The target was the single-stranded DNA-binding protein from Alphaproteobacteria.

Target sequence: MIDNATFQIIGRIGNINTSDKVTRISLATDRPVKGEQDNWTTKTNWLSVTVFNEALRKRLKNSKVGKKGNKLIVQGSLQENNYEKNGETIYTTNLVAQDFDVIAFTSDSK

Starting minibinder sequence: SEEDRIERLTLFFMTLVDPAGDEALRDAFFELMDEADDYTAEELYEKMLEALGEDNPYYEALKKFFEES

Structure prediction before any mutation:
Amino acid sequence: MIDNATFQIIGRIGNINTSDKVTRISLATDRPVKGEQDNWTTKTNWLSVTVFNEALRKRLKNSKVGKKGNKLIVQGSLQENNYEKNGETIYTTNLVAQDFDVIAFTSDSK
Amino acid sequence: SEEDRIERLTLFFMTLVDPAGDEALRDAFFELMDEADDYTAEELYEKMLEALGEDNPYYEALKKFFEES
Repeated sequence: MIDNATFQIIGRIGNINTSDKVTRISLATDRPVKGEQDNWTTKTNWLSVTVFNEALRKRLKNSKVGKKGNKLIVQGSLQENNYEKNGETIYTTNLVAQDFDVIAFTSDSK
Repeated sequence: SEEDRIERLTLFFMTLVDPAGDEALRDAFFELMDEADDYTAEELYEKMLEALGEDNPYYEALKKFFEES
């Protein structure tokens, strides 16, 4: 099959919610933006990633891995999950992880 | 597949709890998912309806979503 709807995100863990069946990771990605008067600022994009794979969820339960501030690289698939509400179609795109790695660990407070 | 139906229901509910910022609903959802090993897709759906409550504006959307899946 040559169909492909995938993503890759490099970002820092903001929030993580875990359970026996699913884990959700909120990832922060920063990009520079030119502000007013040629000042450069940072805009943070928050992206929710869903993890169903059991091996990945177990790794994320390790407090050194699934820790706020850690920088992850996440690879996965884009999945539409549209629904109807009040006669309108609400279009959604979900990020479902297929793999990740920790590329930088956050420092513990001193 | 039963696995696919469960995953689609899970993604739908997470869409509801993320944008709304409803902390209590999010906590209830993840507690439910800790218990979901024994659930079929229909059982999970029924538990999700209970967690939303009939007065929740997404109650009917969940029902329609399940009927279409």

All structures and binding outcomes described here were computed, and none was measured.

## Step 1: F30Q and F65M

Two binder phenylalanines were replaced: F30 in helix 2, which lay against target N17, and F65 in helix 4, which met target N81. Predicted binding was greatly reduced, so the starting design remained the baseline, the best design so far. The variant could not be placed reliably on the target, and the loss of either ring might have been responsible.

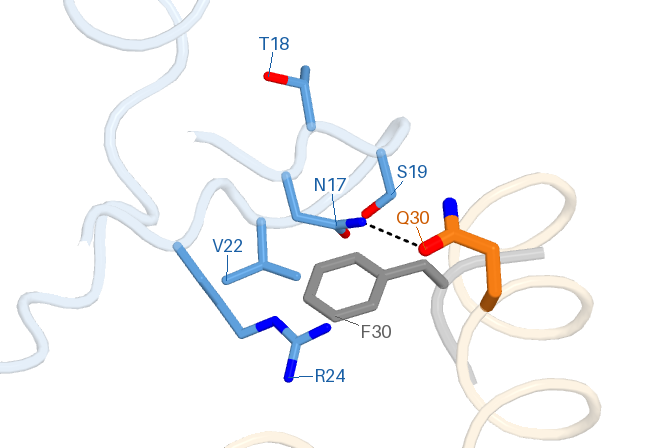
F30Q beside target N17, T18, S19, V22 and R24, with the old side chain gray, the new one orange and target residues blue. These views use one predicted model apiece and draw its polar contacts as dashes; a bond that most other predictions lack is treated as absent in the text.

## Step 2: F12V

In helix 1, F12V put a small, branched side chain where a ring had rested on target Y83. The substitution was predicted to diminish binding and was dropped. Valine touched target N81 instead, while binder R8 and F65 lost their contacts with that residue. The smaller side chain may have let the neighbouring surface settle less favorably.

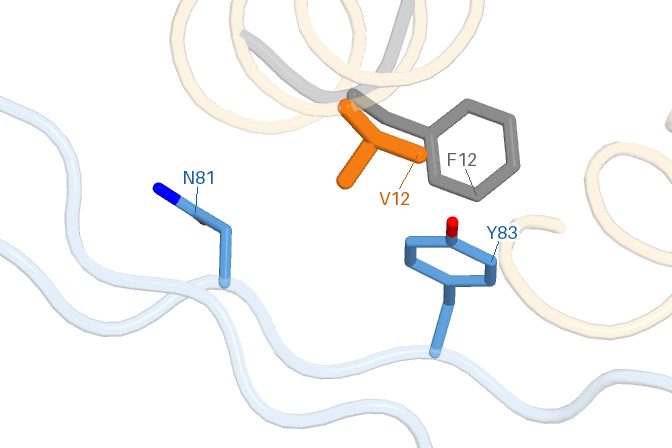
F12V with target N81 and Y83.

## Step 3: L11K and M14A

Binder L11 sat among target T50, F52, N94 and V96, and M14, a turn along helix 1, leaned on target R24. With L11K and M14A, predicted binding was sharply reduced, and neither was kept. No dependable bound structure emerged. Burying a lysine charge near F52 and V96 was a plausible cost, although shortening the methionine could also have contributed.

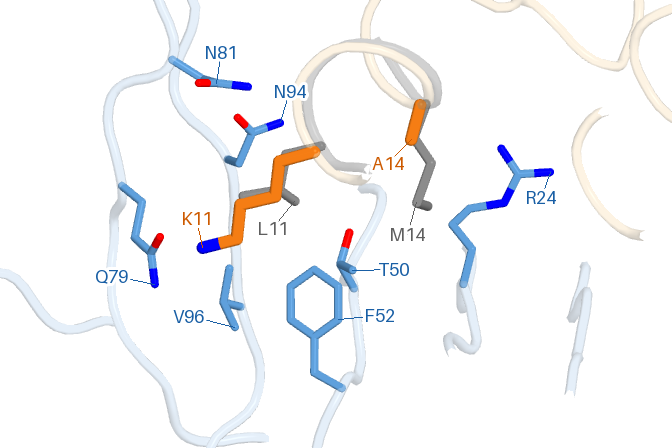
L11K and M14A laid onto the earlier design's pose, near target R24, T50, F52, N94 and V96.

## Step 4: T10R, D18A, M33L and D37E

In helix 1, T10 touched target V22 and F52, and D18 formed a salt bridge with target R24 and a hydrogen bond with S48. M33 in helix 2 met target K21 and V22, while loop residue D37 grazed that lysine. Together, the substitutions were predicted to diminish binding greatly and were discarded. The variant's position was uncertain. Arginine beside a hydrophobic patch and the missing salt bridge were both possible causes.

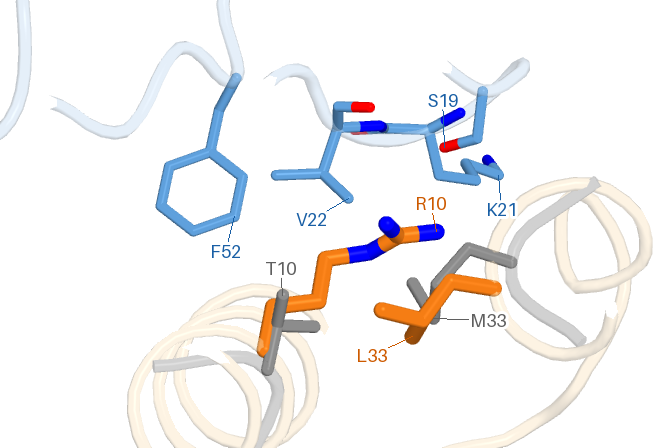
M33L and T10R laid onto the earlier design's pose, near target S19, K21, V22 and F52.

## Step 5: T10I and P57E

T10I changed the threonine facing target V22 and F52, and P57E replaced a loop proline that only brushed target K85. Predicted binding was greatly improved, and this design became the baseline. Isoleucine kept the same partners while offering hydrocarbon in place of a hydroxyl, probably a better match for their nonpolar side chains. Glutamate lay against K85 and formed a salt bridge with it. Both changes made chemical sense, but their contributions could not be separated.

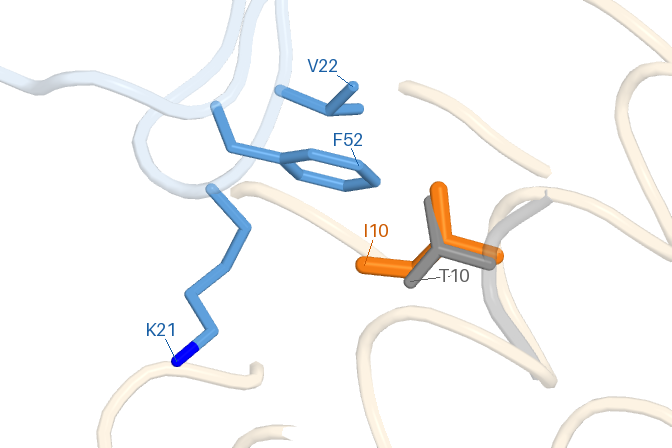
T10I with target K21, V22 and F52.

## Step 6: F30W

F30W enlarged the helix 2 ring, which in this baseline contacted target N17 and V22. It was predicted to boost binding and was carried forward. Tryptophan retained those partners and also reached target S19 and R24. Its broader face probably covered this surface more fully, outweighing losses elsewhere, including the hydrogen bond from binder D18 to target S48.

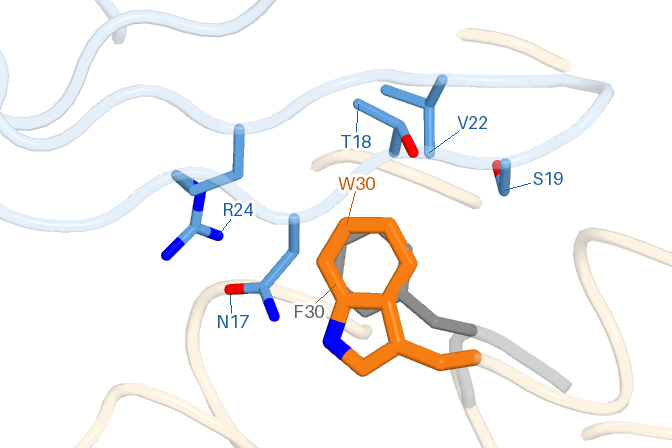
F30W among target N17, T18, S19, V22 and R24.

## Step 7: M33T

M33T shortened the helix 2 side chain lying across target K21 and V22. Predicted binding was strongly reduced, so methionine stayed. Threonine still touched V22 and gained a hydrogen bond to target S19, but lost K21, and contacts shifted elsewhere too. The new bond apparently could not replace methionine's reach. Polar groups give up water to pair at an interface, so their net benefit is often small.

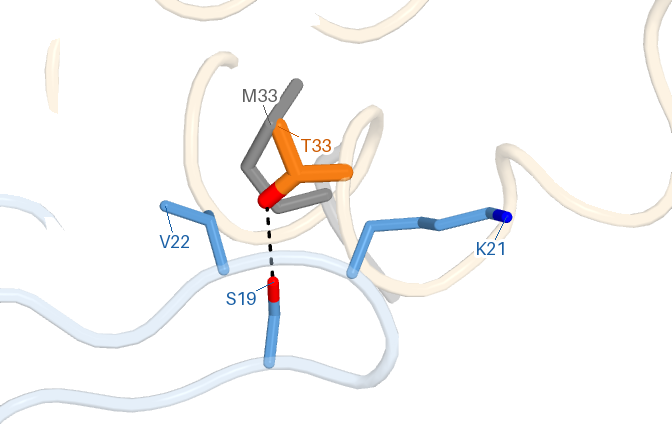
M33T with target S19, K21 and V22.

## Step 8: I10L, D18Y, F29W and M33Q

Binder I10 contacted target V22 and F52, and binder D18 paired with target R24. In helix 2, F29 skimmed target V22, and M33 rested on target K21 and V22. The combination greatly reduced predicted binding, leaving the baseline as it was. With no trustworthy bound arrangement, contacts offered no explanation. A polar residue at position 33 may again have been costly, but the other substitutions could not be excluded.

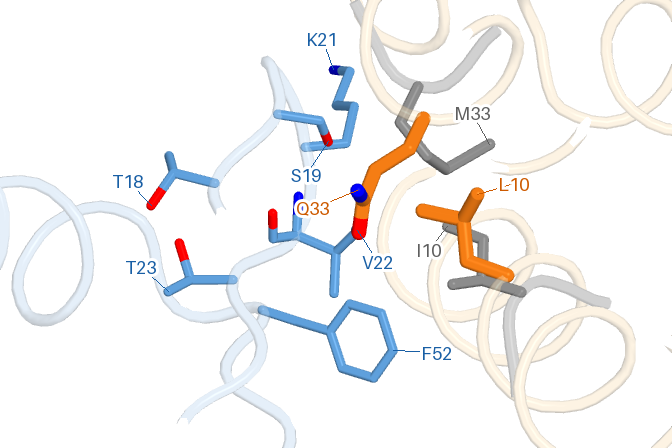
M33Q and I10L near target S19, K21, V22 and F52.

## Step 9: W30H

W30H placed a smaller, more polar ring where tryptophan spanned target N17, S19, V22 and R24. This was predicted to diminish binding severely and was not retained. Histidine made only glancing contact with N17. Binder M14, M33 and D34 also lost packing against the target, suggesting that the large ring both covered the surface and helped seat its neighbours.

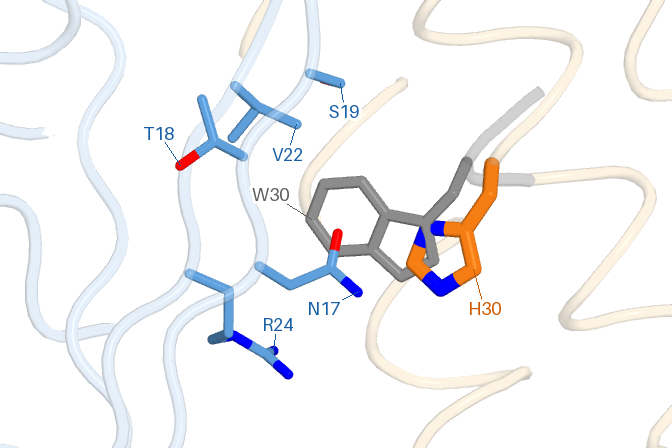
W30H beside target N17, T18, S19, V22 and R24.

## Step 10: R8D, R26K, E57P and F65W

R8 in helix 1 hydrogen-bonded to target N81, while R26 in helix 2 had no consistent partner. Binder E57 paired with target K85, and binder F65 touched target N81 and Y83. Predicted binding was greatly reduced, and the set was dropped. D8 bonded to target Q79 instead, P57 could not form the salt bridge, and neither K26 nor W65 engaged the target steadily. Several losses along the target's N81 to K85 stretch may have added up.

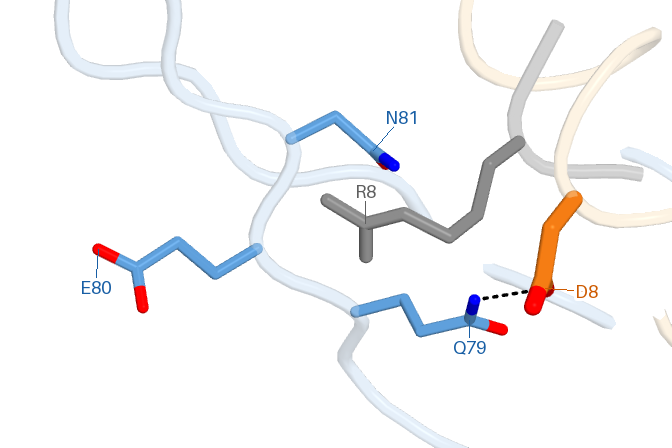
R8D with target Q79, E80 and N81.

## Step 11: E7R, T15N, P19H and F65W

Along helix 1, E7 lay against target F52, while T15 and P19 only grazed target N94 and R24, respectively. Binder F65 met target N81 and Y83. Replacing all four left predicted binding about unchanged, and the baseline stood. R7 still touched F52, N15 hydrogen-bonded to target T92 and N94, and H19 bonded to target Y83. W65 made only faint contact, so gains and losses may have cancelled.

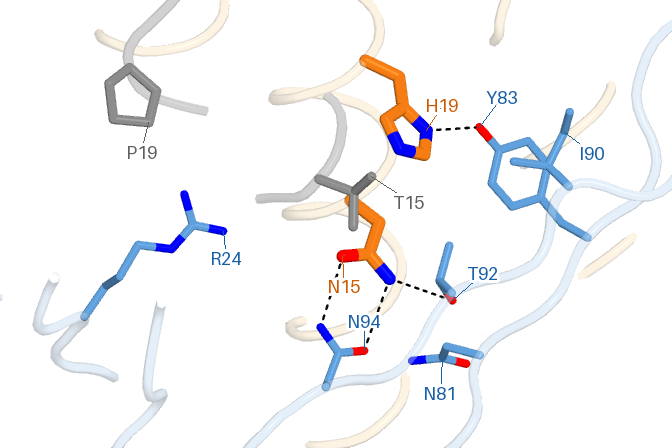
T15N and P19H near target R24, Y83, T92 and N94.

## Step 12: I10K

I10K introduced a charge where binder isoleucine met target V22 and F52. Predicted binding was drastically reduced, and isoleucine was retained. No reliable complex was obtained. Because this substitution came alone, it pointed directly to position 10: lysine probably had to shed water against a nonpolar patch that offered little in return. Arginine may have met the same difficulty in step 4.

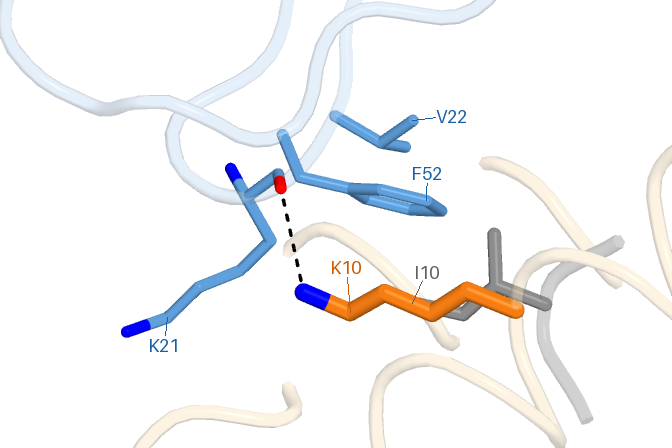
I10K with target K21, V22 and F52.

## Step 13: L16F and D27N

Neither L16 in helix 1 nor D27 in helix 2 had a persistent target contact. After L16F and D27N, predicted binding was essentially unchanged, and the pair was not adopted. The new phenylalanine reached target Y83 and I90, while N27 remained unengaged. Binder Y58 lost its contact with Y83, so the ring may have exchanged one interaction for another.

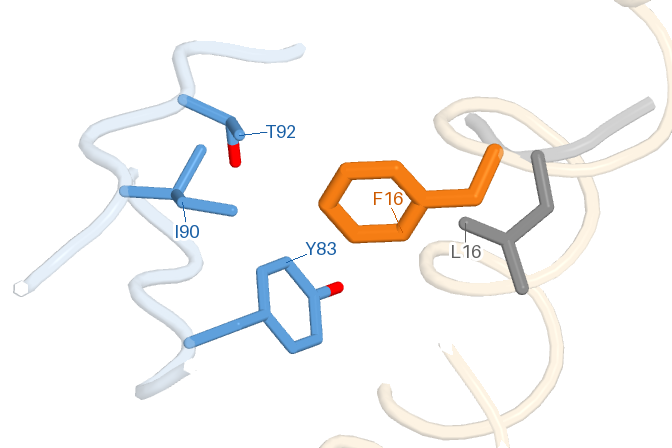
L16F beside target Y83, I90 and T92.

## Step 14: F12V, L16F, P19I and E31S

Binder F12 rested on target Y83 and binder P19 brushed target R24, whereas L16 and the helix 2 residue E31 had no regular partners. The substitutions were predicted to boost binding, and all four entered the baseline. V12 and F16 both contacted Y83, I19 touched it lightly, and S31 stayed unengaged.

F12V alone had reduced predicted binding in the starting design, and L16F with D27N had made little difference. Perhaps the smaller residue at 12 made room for the ring at 16, one helical turn away. That remained an inference, since other positions differed too.

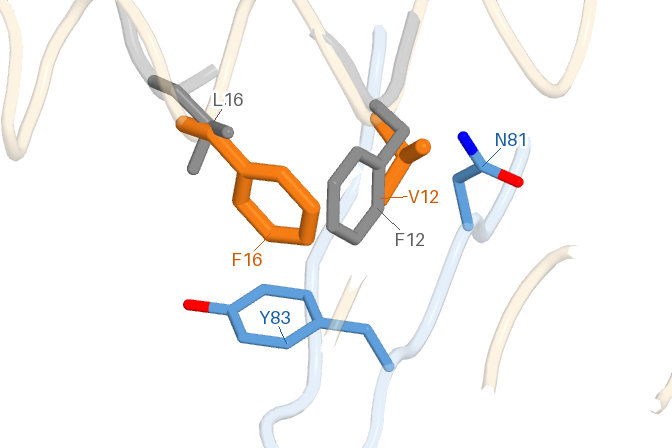
F12V and L16F with target N81 and Y83.

## Step 15: L11A

L11A trimmed the binder leucine nestled among target T50, F52, N94 and V96. Predicted binding was roughly unchanged, and leucine stayed. Alanine made only light contacts. Binder V12 and T15 gained hydrogen bonds to target N81 as binder R8 lost its own, a rearrangement that may have compensated. A residue with many neighbours was therefore not necessarily essential.

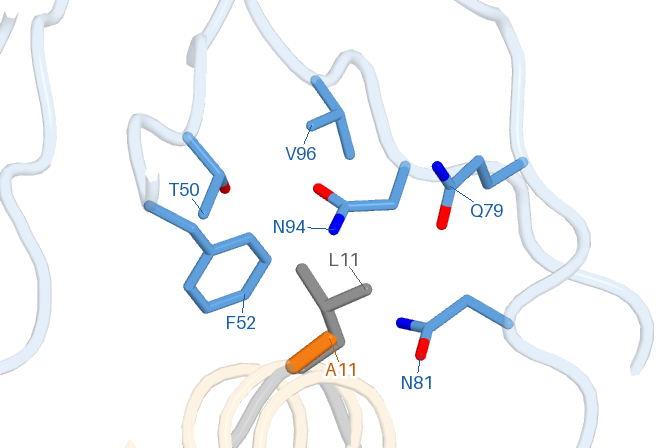
L11A among target T50, F52, N81, N94 and V96.

## Step 16: D18Y and D34N

Binder D18 formed a salt bridge with target R24. D34 in helix 2 touched target S19 and hydrogen-bonded to the backbone of target D20, close to that residue's negative charge. The substitutions left predicted binding much the same and were not kept. Y18 lay against R24, and N34 preserved the aspartate's contacts without the like-charge pairing. Relief of repulsion may have offset the lost salt bridge, or neither mattered much.

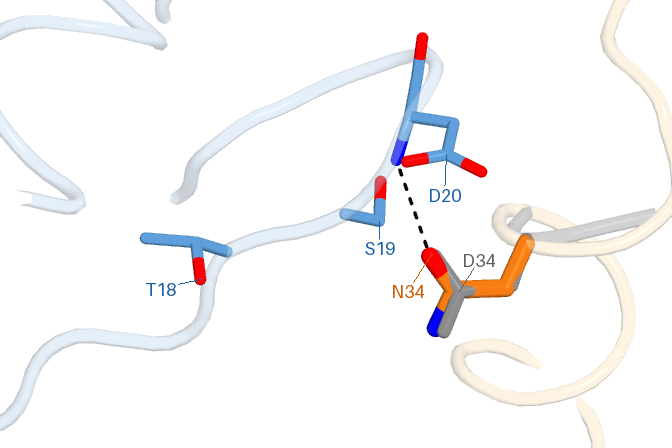
D34N with target T18, S19 and D20.

## Step 17: L11M

L11M put a more flexible hydrophobic chain where leucine touched target T50, F52, N94 and V96. Predicted binding was about unchanged, so the baseline held. Methionine kept F52 and N94, gave up T50 and V96, and reached target N81. Together with L11A, this suggested a site tolerant of differently sized nonpolar residues.

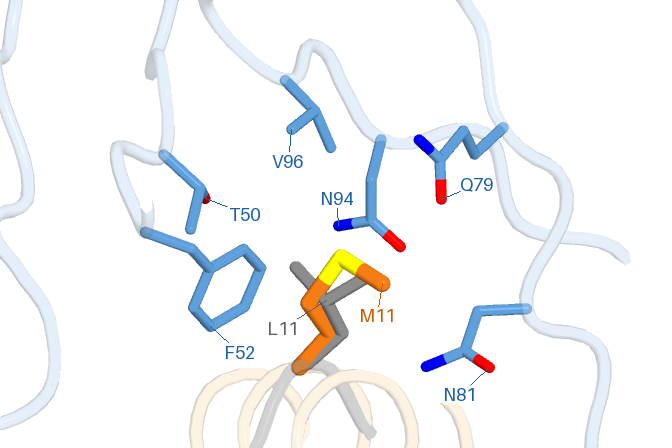
L11M among target T50, F52, N81, N94 and V96.

## The resulting design

The best design overall came from step 14. It carried T10I, F12V, L16F, P19I, F30W, E31S and P57E, and its predicted binding was greatly improved over the start, with a confidently modelled interface.

Final sequence: SEEDRIERLILVFMTFVDIAGDEALRDAFWSLMDEADDYTAEELYEKMLEALGEDNEYYEALKKFFEES

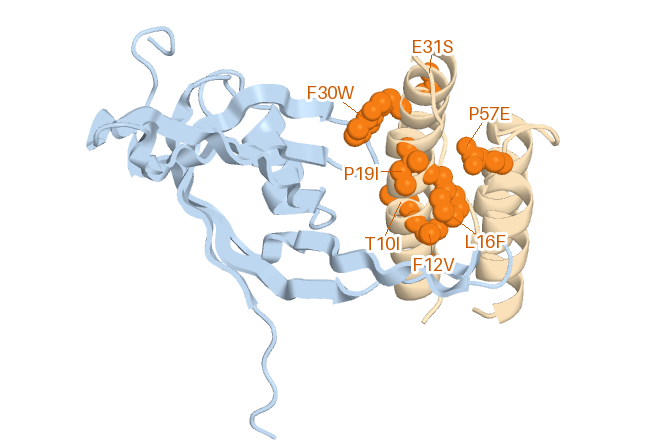
The whole final complex, with the target pale blue, the binder pale orange and side chains that differ from the start as orange spheres.

The predictions most clearly favored hydrophobic coverage around target V22 and F52. That meant isoleucine at binder position 10, a broad tryptophan ring at 30 over target N17 to S19, V22 and R24, and a long methionine at 33 against target K21 and V22.

Along target N81 to K85, they favored binder V12 and F16 together at Y83, and an acidic E57 opposite K85, though each arrived with other substitutions. The binder's aromatic Y58 and F65, hydrogen-bonding R8 and basic K64, paired with target E84, completed this region. Binder position 11 accepted alanine or methionine, and positions 18 and 34 tolerated losing their charges together.

The predictions argued against a positive charge at binder position 10, and possibly at 11, a smaller polar residue at 30, and a short polar residue at 33. They favored keeping nonpolar coverage at 10, 30 and 33, even where giving it up brought a new hydrogen bond.